Acidic, basic and hydrophobic side chains lay close together at this site, spread over helices, strands and loops, so a binder had to cover nonpolar surface while accommodating the charges beside it. The target was a Crp-family bacterial regulatory protein from Lapidilactobacillus, possibly a single domain of it, and the binder was a 120-residue nanobody. Nothing was measured experimentally: all structures and binding effects were computational predictions.

Target sequence: MTEHICAEIVPIFEQLNHDELVKVSNLVVHHHFQKGEVILSPNTPSQLVIIAEGAAKTYQLSASGREQLLSVLDNGDFEGEKNLFGVVNQELYVETLKKSAVCTIATQEFQQLLAEYPSIALKLLKSNAEKIAALEKQNQLLNHDSVEQRLATYLLDLAKIKNSNQFVLPMKLKELASFLGTTPETISRKLRLFNERQLLTQKQHTINLIDIEELEALKSA

Starting nanobody: QVQLQESGGGLVQAGGSLRLSCAASGSSISGYIGGWYRQAPGKQRELVAAIRPDGSTEYANSVKGRFTISRDNAANTVYLQMNSLKPEDTAVYYCNVVRVGRYPILLNYWGQGTQVTVSS

The two are predicted to dock like this:
Amino acid sequence: MTEHICAEIVPIFEQLNHDELVKVSNLVVHHHFQKGEVILSPNTPSQLVIIAEGAAKTYQLSASGREQLLSVLDNGDFEGEKNLFGVVNQELYVETLKKSAVCTIATQEFQQLLAEYPSIALKLLKSNAEKIAALEKQNQLLNHDSVEQRLATYLLDLAKIKNSNQFVLPMKLKELASFLGTTPETISRKLRLFNERQLLTQKQHTINLIDIEELEALKSA
Amino acid sequence: QVQLQESGGGLVQAGGSLRLSCAASGSSISGYIGGWYRQAPGKQRELVAAIRPDGSTEYANSVKGRFTISRDNAANTVYLQMNSLKPEDTAVYYCNVVRVGRYPILLNYWGQGTQVTVSS
């Protein structure tokens, strides 16, 4: 008995029964990618892309060619749905972070699924609302005037999420720099400056926030 | 969604050992940073140990040399081997997994906690 991995793990299909999942699985094309390969770009065909097993990042390129990280995709995450509604992808890239199994559904086939199973469309709207909220928060971060303000904001947000002033940075400095719109060298310098000012201590990738009040003041400056 | 269940806590004499397990269900945690935190009554939650997908580890100074974090991706489980236990190690131990997902939301999950009590 063959397992229908992609259709079963994607949240937008979770309400479908077995027979309906089989229909979705019949429309799926399976691909395999090595680490660092581009799955989706402005030049790729219009299709829904689903991470079945593995991981990918989504990003845009600045005018100078610098990568701006938007999100990381895990099993069951998808991208490419905007093309269904006439929004041409002009800027977004999806690139694997490790060896990955990827499933695709052509735009026409997915449009037909939405007509047949309107519940998928409701789940898609929920997923897109979450994506919009996430992008709005990143945009708010990037509107700070300095890397110090962005870094302080990011670290304070992590402490709240972890309910602890001690935590491991969830991404490497290269990815963090890309996320905050700067360079790894700049992030490293700012962390060292924060350490010298006794705002935090750092051991490899572990952060311990010390002076929360001063970090909040930097965030607001 | 990821659900985490800790096990292996309990009462142990000073100098003894315990092995904590954190079994994950719902999704693979192989791409997540695994971690153990602890919280004693009236104290802030503190990081004990972390292990990245590449296997690299970090430890709090108070436990370095005594505790070992490890992972078994096939079993979807993170472990904390605690040796040479001291009364100061008494706390509720929480399993955590985290990775960058759809920002601003980290994919960040906590277990319910398991009590470790070290008697002298």

Residues were numbered sequentially along each chain, without an antibody numbering scheme. Each round edited the nanobody and was compared with the parent sequence, meaning the best design up to that point.

The first round put leucine in place of Arg52, a CDR2 residue that packed against target His205. The design came out ahead in the prediction and became the parent sequence. Leucine kept that packing, while binder Tyr37 and Tyr59 gained hydrogen bonds to target Gln166 and Lys203. Arginine had formed no salt bridge here, so a compact nonpolar side chain probably served without the cost of partly burying a charge.

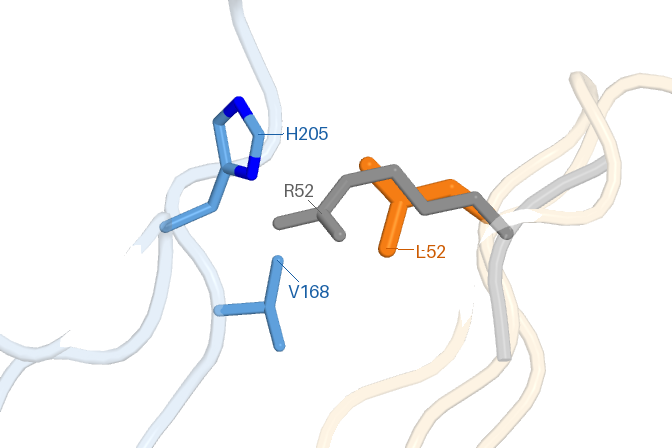
Leucine in place of Arg52 near target Val168 and His205, with the old side chain gray, the new one orange and target residues blue. Only one of the repeated predictions is pictured each time, with dashes for its possible hydrogen bonds; a bond that most other predictions lack is treated as absent in the text.

Round two tried tyrosine in place of Pro104, which rested on target Ala134, Leu135 and Phe179 from CDR3. Predicted affinity was higher, and the edit was carried forward. Tyrosine packed against target Leu70, Met171 and Phe179 and hydrogen-bonded to Ser178, while binder Tyr103 picked up target Glu79 and Lys131. A ring tipped with a hydroxyl seemed to suit this hydrophobic patch with a polar rim.

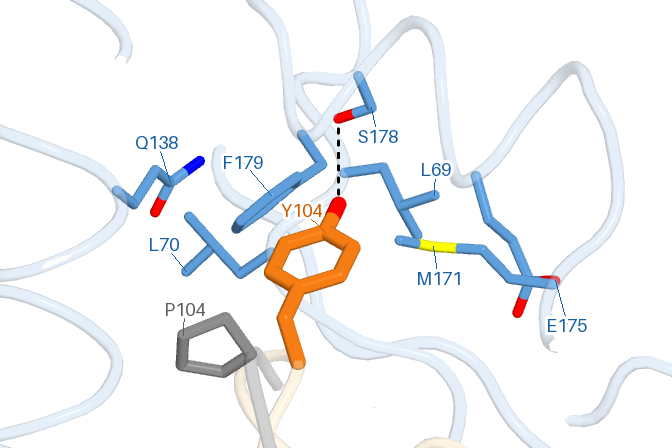
Tyrosine in place of Pro104, with target Leu70, Met171, Ser178 and Phe179.

Leucine in place of Tyr104 followed, removing the ring that touched target Leu70, Met171, Ser178 and Phe179. This variant scored below the parent sequence in the prediction and was dropped. Leucine lay against target Leu69, Leu70, Ser71 and Phe179 but missed Met171 and Ser178, and binder Tyr103 lost target Glu79. Hydrophobicity alone apparently could not replace tyrosine's reach and hydrogen bonding.

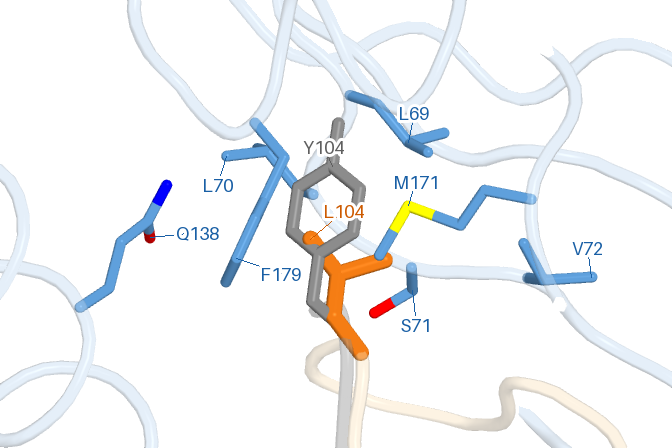
Leucine in place of Tyr104, with target Leu69, Leu70, Ser71, Met171 and Phe179.

Round four combined phenylalanine in place of Tyr59 with leucine in place of Val100. The CDR2 tyrosine had only grazed target Lys203, and the CDR3 valine had packed on target Pro170 and Met171. The pair was expected to enhance affinity, and both edits entered the parent sequence. Phe59 made a backbone hydrogen bond to target Lys203, and Leu100 packed on Met171. Nearby, binder Arg102 bonded to the backbone of target Phe78, and binder Tyr104 traded target Ser178 for the backbone of Glu175. CDR3 may have settled into a better fit, but neither edit could be credited alone.

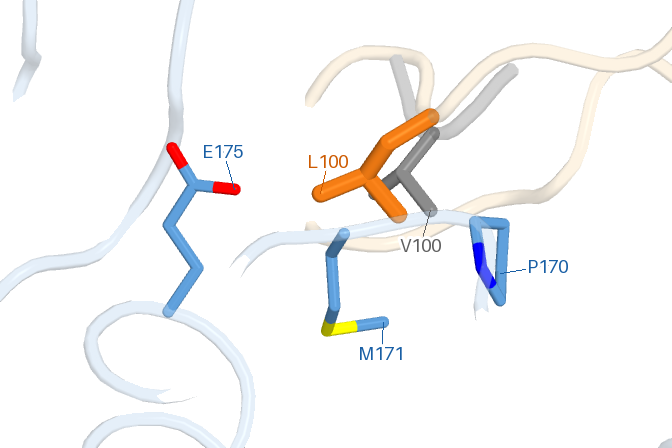
Leucine in place of Val100, with target Pro170, Met171 and Glu175.

Next came lysine in place of Tyr103. This CDR3 tyrosine packed on target Leu70 and Lys131, hydrogen-bonded to Glu79 and reached Ser71 through its backbone. Predicted affinity was far lower, so tyrosine stayed. Lysine merely brushed target Lys131 and Ala134, and binder Arg99 and Arg102 also lost polar contacts. The ring had probably braced the loop, which a flexible cation beside a target lysine was poorly suited to do.

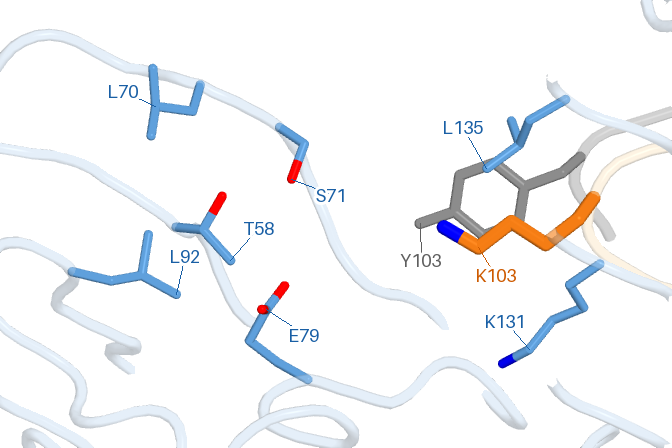
Lysine in place of Tyr103, with target Leu70, Ser71, Glu79 and Lys131.

Round six made two CDR3 edits, leucine in place of Arg99 and tyrosine in place of Asn108. The arginine had formed a salt bridge with target Asp77, and the asparagine had packed on target Ile161 and hydrogen-bonded to Lys162. The result was expected to be a much weaker binder and was discarded. Leu99 found no stable partner, and Tyr108 kept the packing without the hydrogen bond. Either polar loss could have contributed.

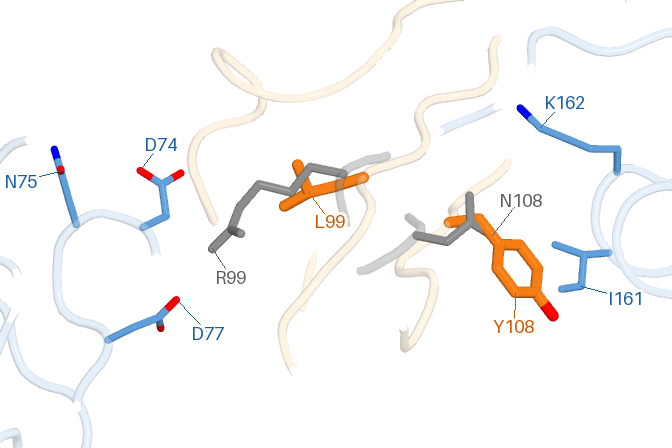
Leucine in place of Arg99 and tyrosine in place of Asn108, with target Asp77, Ile161 and Lys162.

In round seven, threonine in place of Ala50 accompanied tryptophan in place of Arg99. The CDR2 alanine had scarcely reached target Val168, while the arginine paired with target Asp77. The design came out far behind in the prediction, and neither edit was kept. Thr50 packed on target Val168 and Trp99 on Val72 and Leu97. The added packing seemingly did not make up for the salt bridge, although threonine's share was unknown.

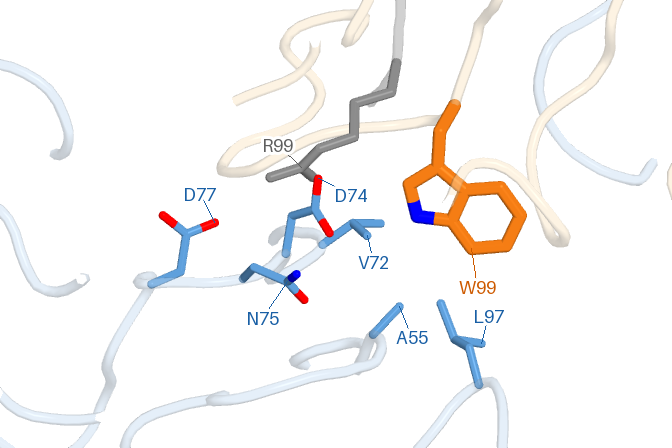
Tryptophan in place of Arg99, with target Val72, Asp77 and Leu97.

Round eight tested histidine in place of Arg102. This CDR3 arginine formed salt bridges with target Glu79 and Glu81, packed on Phe78, and hydrogen-bonded to Ser127 and the Phe78 backbone, despite lying near the like charge of Lys131. The edit was expected to reduce affinity sharply and was not retained. Histidine packed on target Leu73, Asp77 and Lys131 and hydrogen-bonded to Glu79. Shorter and mostly neutral, it presumably could not engage the glutamates as arginine had.

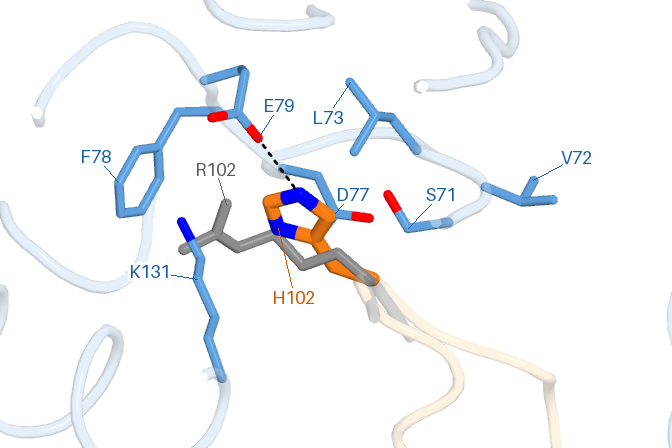
Histidine in place of Arg102, with target Leu73, Asp77, Phe78, Glu79 and Lys131.

Glycine in place of Arg102 then removed the side chain that linked target Phe78, Glu79, Glu81 and Ser127. It scored far below the parent sequence in the prediction, which left arginine in position. Glycine made only glancing contact with target Ser71 and Val72. Any relief from repulsion by target Lys131 appeared small beside the lost polar network.

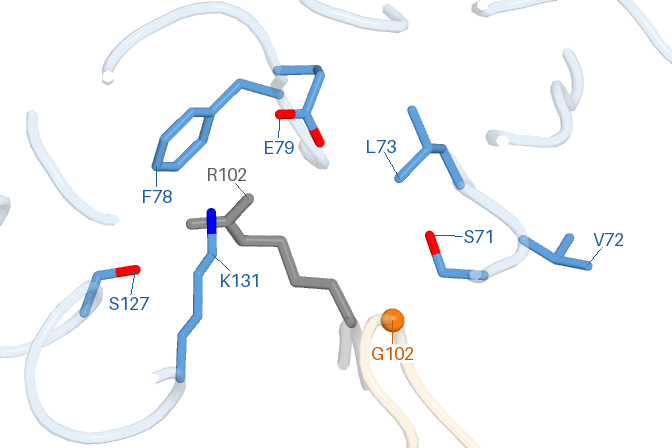
Glycine in place of Arg102, with target Ser71, Val72, Phe78, Glu79 and Lys131.

Round ten paired glutamine in place of Arg102 with arginine in place of Tyr104. Arg102 had bridged target Glu79 and Glu81, and Tyr104 had packed on target Met171, Glu175 and Phe179 while bonding to the Glu175 backbone. Predicted affinity was much lower, and both edits were dropped. Gln102 kept the bond to the target Phe78 backbone but had no charge for the glutamates, and Arg104 retained only Phe179. Both losses plausibly mattered, given the single edits at these positions.

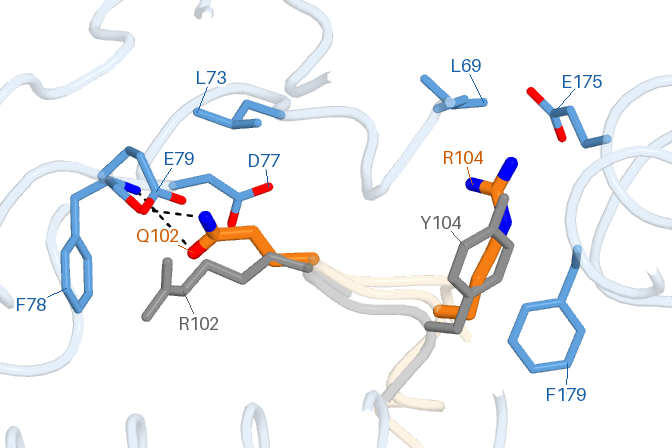
Glutamine in place of Arg102 and arginine in place of Tyr104, with target Phe78, Glu79, Glu175 and Phe179.

Lysine in place of Arg99 and lysine in place of Leu100 came together in round eleven, replacing the partners of target Asp77 and Met171, respectively. The variant came out far behind in the prediction and was set aside. Lys99 held no lasting contact despite its charge. Lys100 kept target Met171 and gained a salt bridge with Glu175, but binder Arg102 lost target Phe78 packing and its links to Glu81 and Ser127. The new ion pair may have come at the expense of the loop's seating.

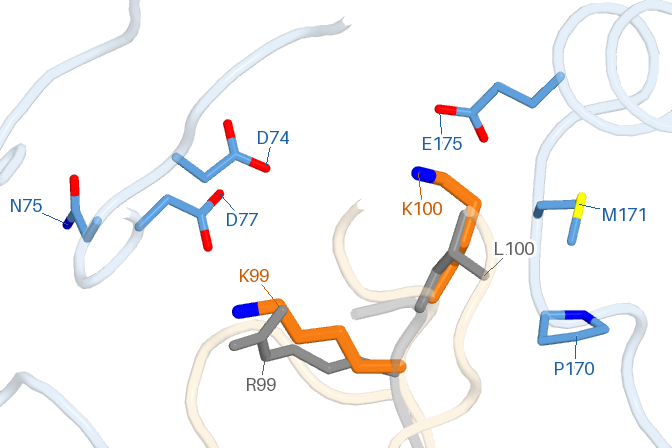
Lysine in place of both Arg99 and Leu100, with target Asp77, Met171 and Glu175.

Round twelve joined arginine in place of Gly31 to glycine in place of Arg102. The CDR1 glycine had hardly touched target Asp74, whereas Arg102 engaged target Phe78, Glu79, Glu81 and Ser127. This design was expected to be a weaker binder, and the parent sequence stood. Arg31 formed a salt bridge with target Asp74, though near Lys98, and Gly102 only skimmed Ser71. The setback was smaller than with Gly102 alone, suggesting partial compensation by Arg31, which was never tried on its own.

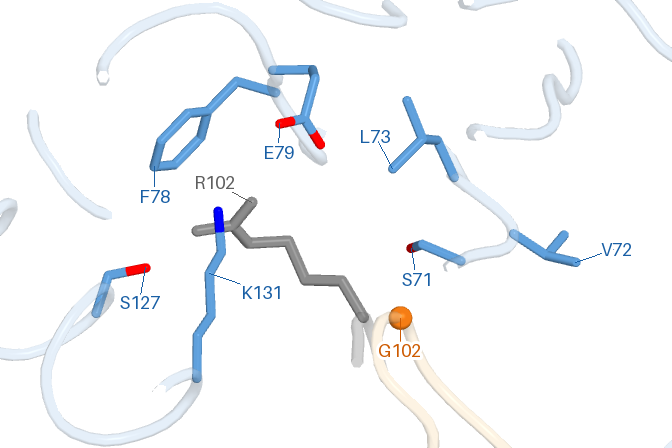
Glycine in place of Arg102, with target Ser71, Phe78, Glu79 and Ser127.

The following round used glutamine in place of Phe59, whose backbone hydrogen-bonded to target Lys203. Predicted affinity was essentially unchanged, and phenylalanine was kept. Glutamine made only marginal contact with target Lys203, so neither the ring nor that backbone bond appeared important.

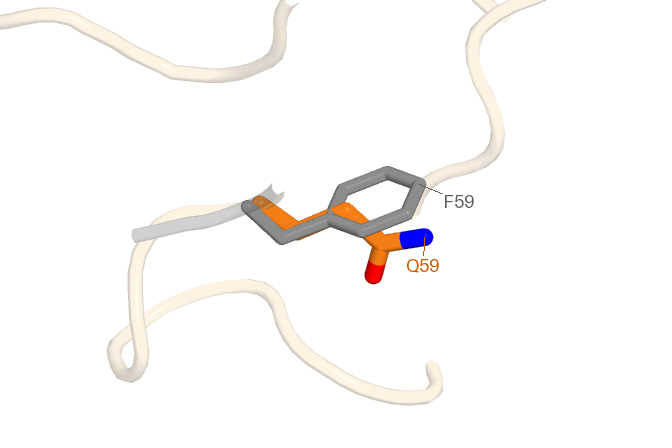
Glutamine in place of Phe59, with no target residue near enough to be drawn.

Round fourteen tried serine in place of Gly31, at the fringe of target Asp74. It scored about level with the parent sequence in the prediction and was not adopted. Serine touched that aspartate just as lightly, probably being too short to engage it.

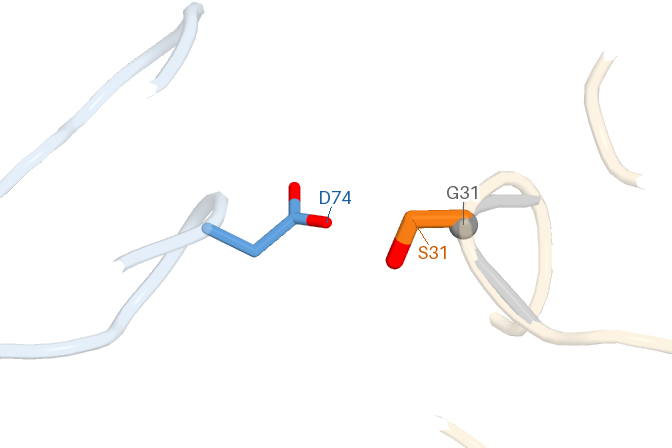
Serine in place of Gly31, beside target Asp74.

With tryptophan in place of Tyr103, round fifteen enlarged the ring that packed on target Leu70 and Lys131 and hydrogen-bonded to Glu79. The edit was expected to reduce affinity and was left out. Tryptophan kept the backbone bond to target Ser71 and packed on Glu130 and Lys131, but missed Leu70 and Glu79, and binder Arg102 lost its salt bridges. It fared less poorly than lysine, suggesting that a ring helped but that tyrosine's size and hydroxyl fitted better.

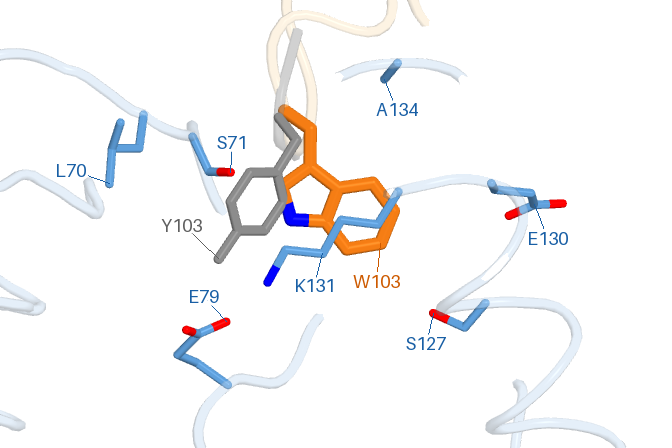
Tryptophan in place of Tyr103, with target Leu70, Ser71, Glu79, Glu130 and Lys131.

Round sixteen combined tyrosine in place of Leu52, which packed on target His205, with aspartate in place of Asn96, a CDR3 residue hydrogen-bonded to target Lys162. The pair came out behind in the prediction and was not carried forward. Tyr52 kept the packing and Asp96 formed a salt bridge with target Lys162, while binder Tyr37 lost its bond to target Gln166 and binder Asn108 its packing on target Ile161. The contacts did not clearly explain the decline or assign it to either edit.

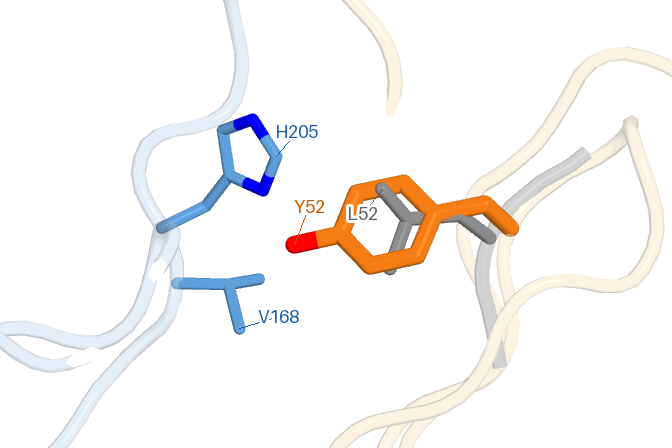
Tyrosine in place of Leu52, with target Val168 and His205.

The best design overall was the one from round four, carrying Leu52, Phe59, Leu100 and Tyr104. It scored far above the starting nanobody in the prediction, and its interface was modelled with confidence.

Final nanobody: QVQLQESGGGLVQAGGSLRLSCAASGSSISGYIGGWYRQAPGKQRELVAAILPDGSTEFANSVKGRFTISRDNAANTVYLQMNSLKPEDTAVYYCNVVRLGRYYILLNYWGQGTQVTVSS

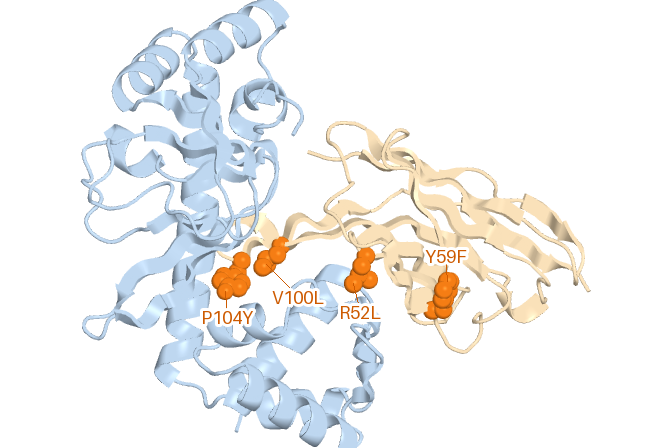
The whole final complex, with the target pale blue, the binder pale orange and the side chains that differ from the start as orange spheres.

The predictions favored an interface carried by CDR3: arginine at binder position 102 for target Glu79 and Glu81, tyrosine at 103 for target Leu70, Glu79 and Lys131, and tyrosine at 104 for the patch around target Met171 and Phe179. Arginine at 99, facing target Asp77, and leucine at 100, on target Met171, also looked useful, although both were changed only alongside other edits. Outside CDR3, the predictions favored leucine at 52 against target His205, while binder Tyr37, Leu47 and Glu58 made contacts around target Gln166 and His205 that no edit tested directly. Positions 31 and 59 tolerated serine and glutamine, respectively. The changes to avoid, by these predictions, were shortening or neutralizing Arg102, replacing either CDR3 tyrosine, and giving up the existing polar network for new packing or a salt bridge elsewhere.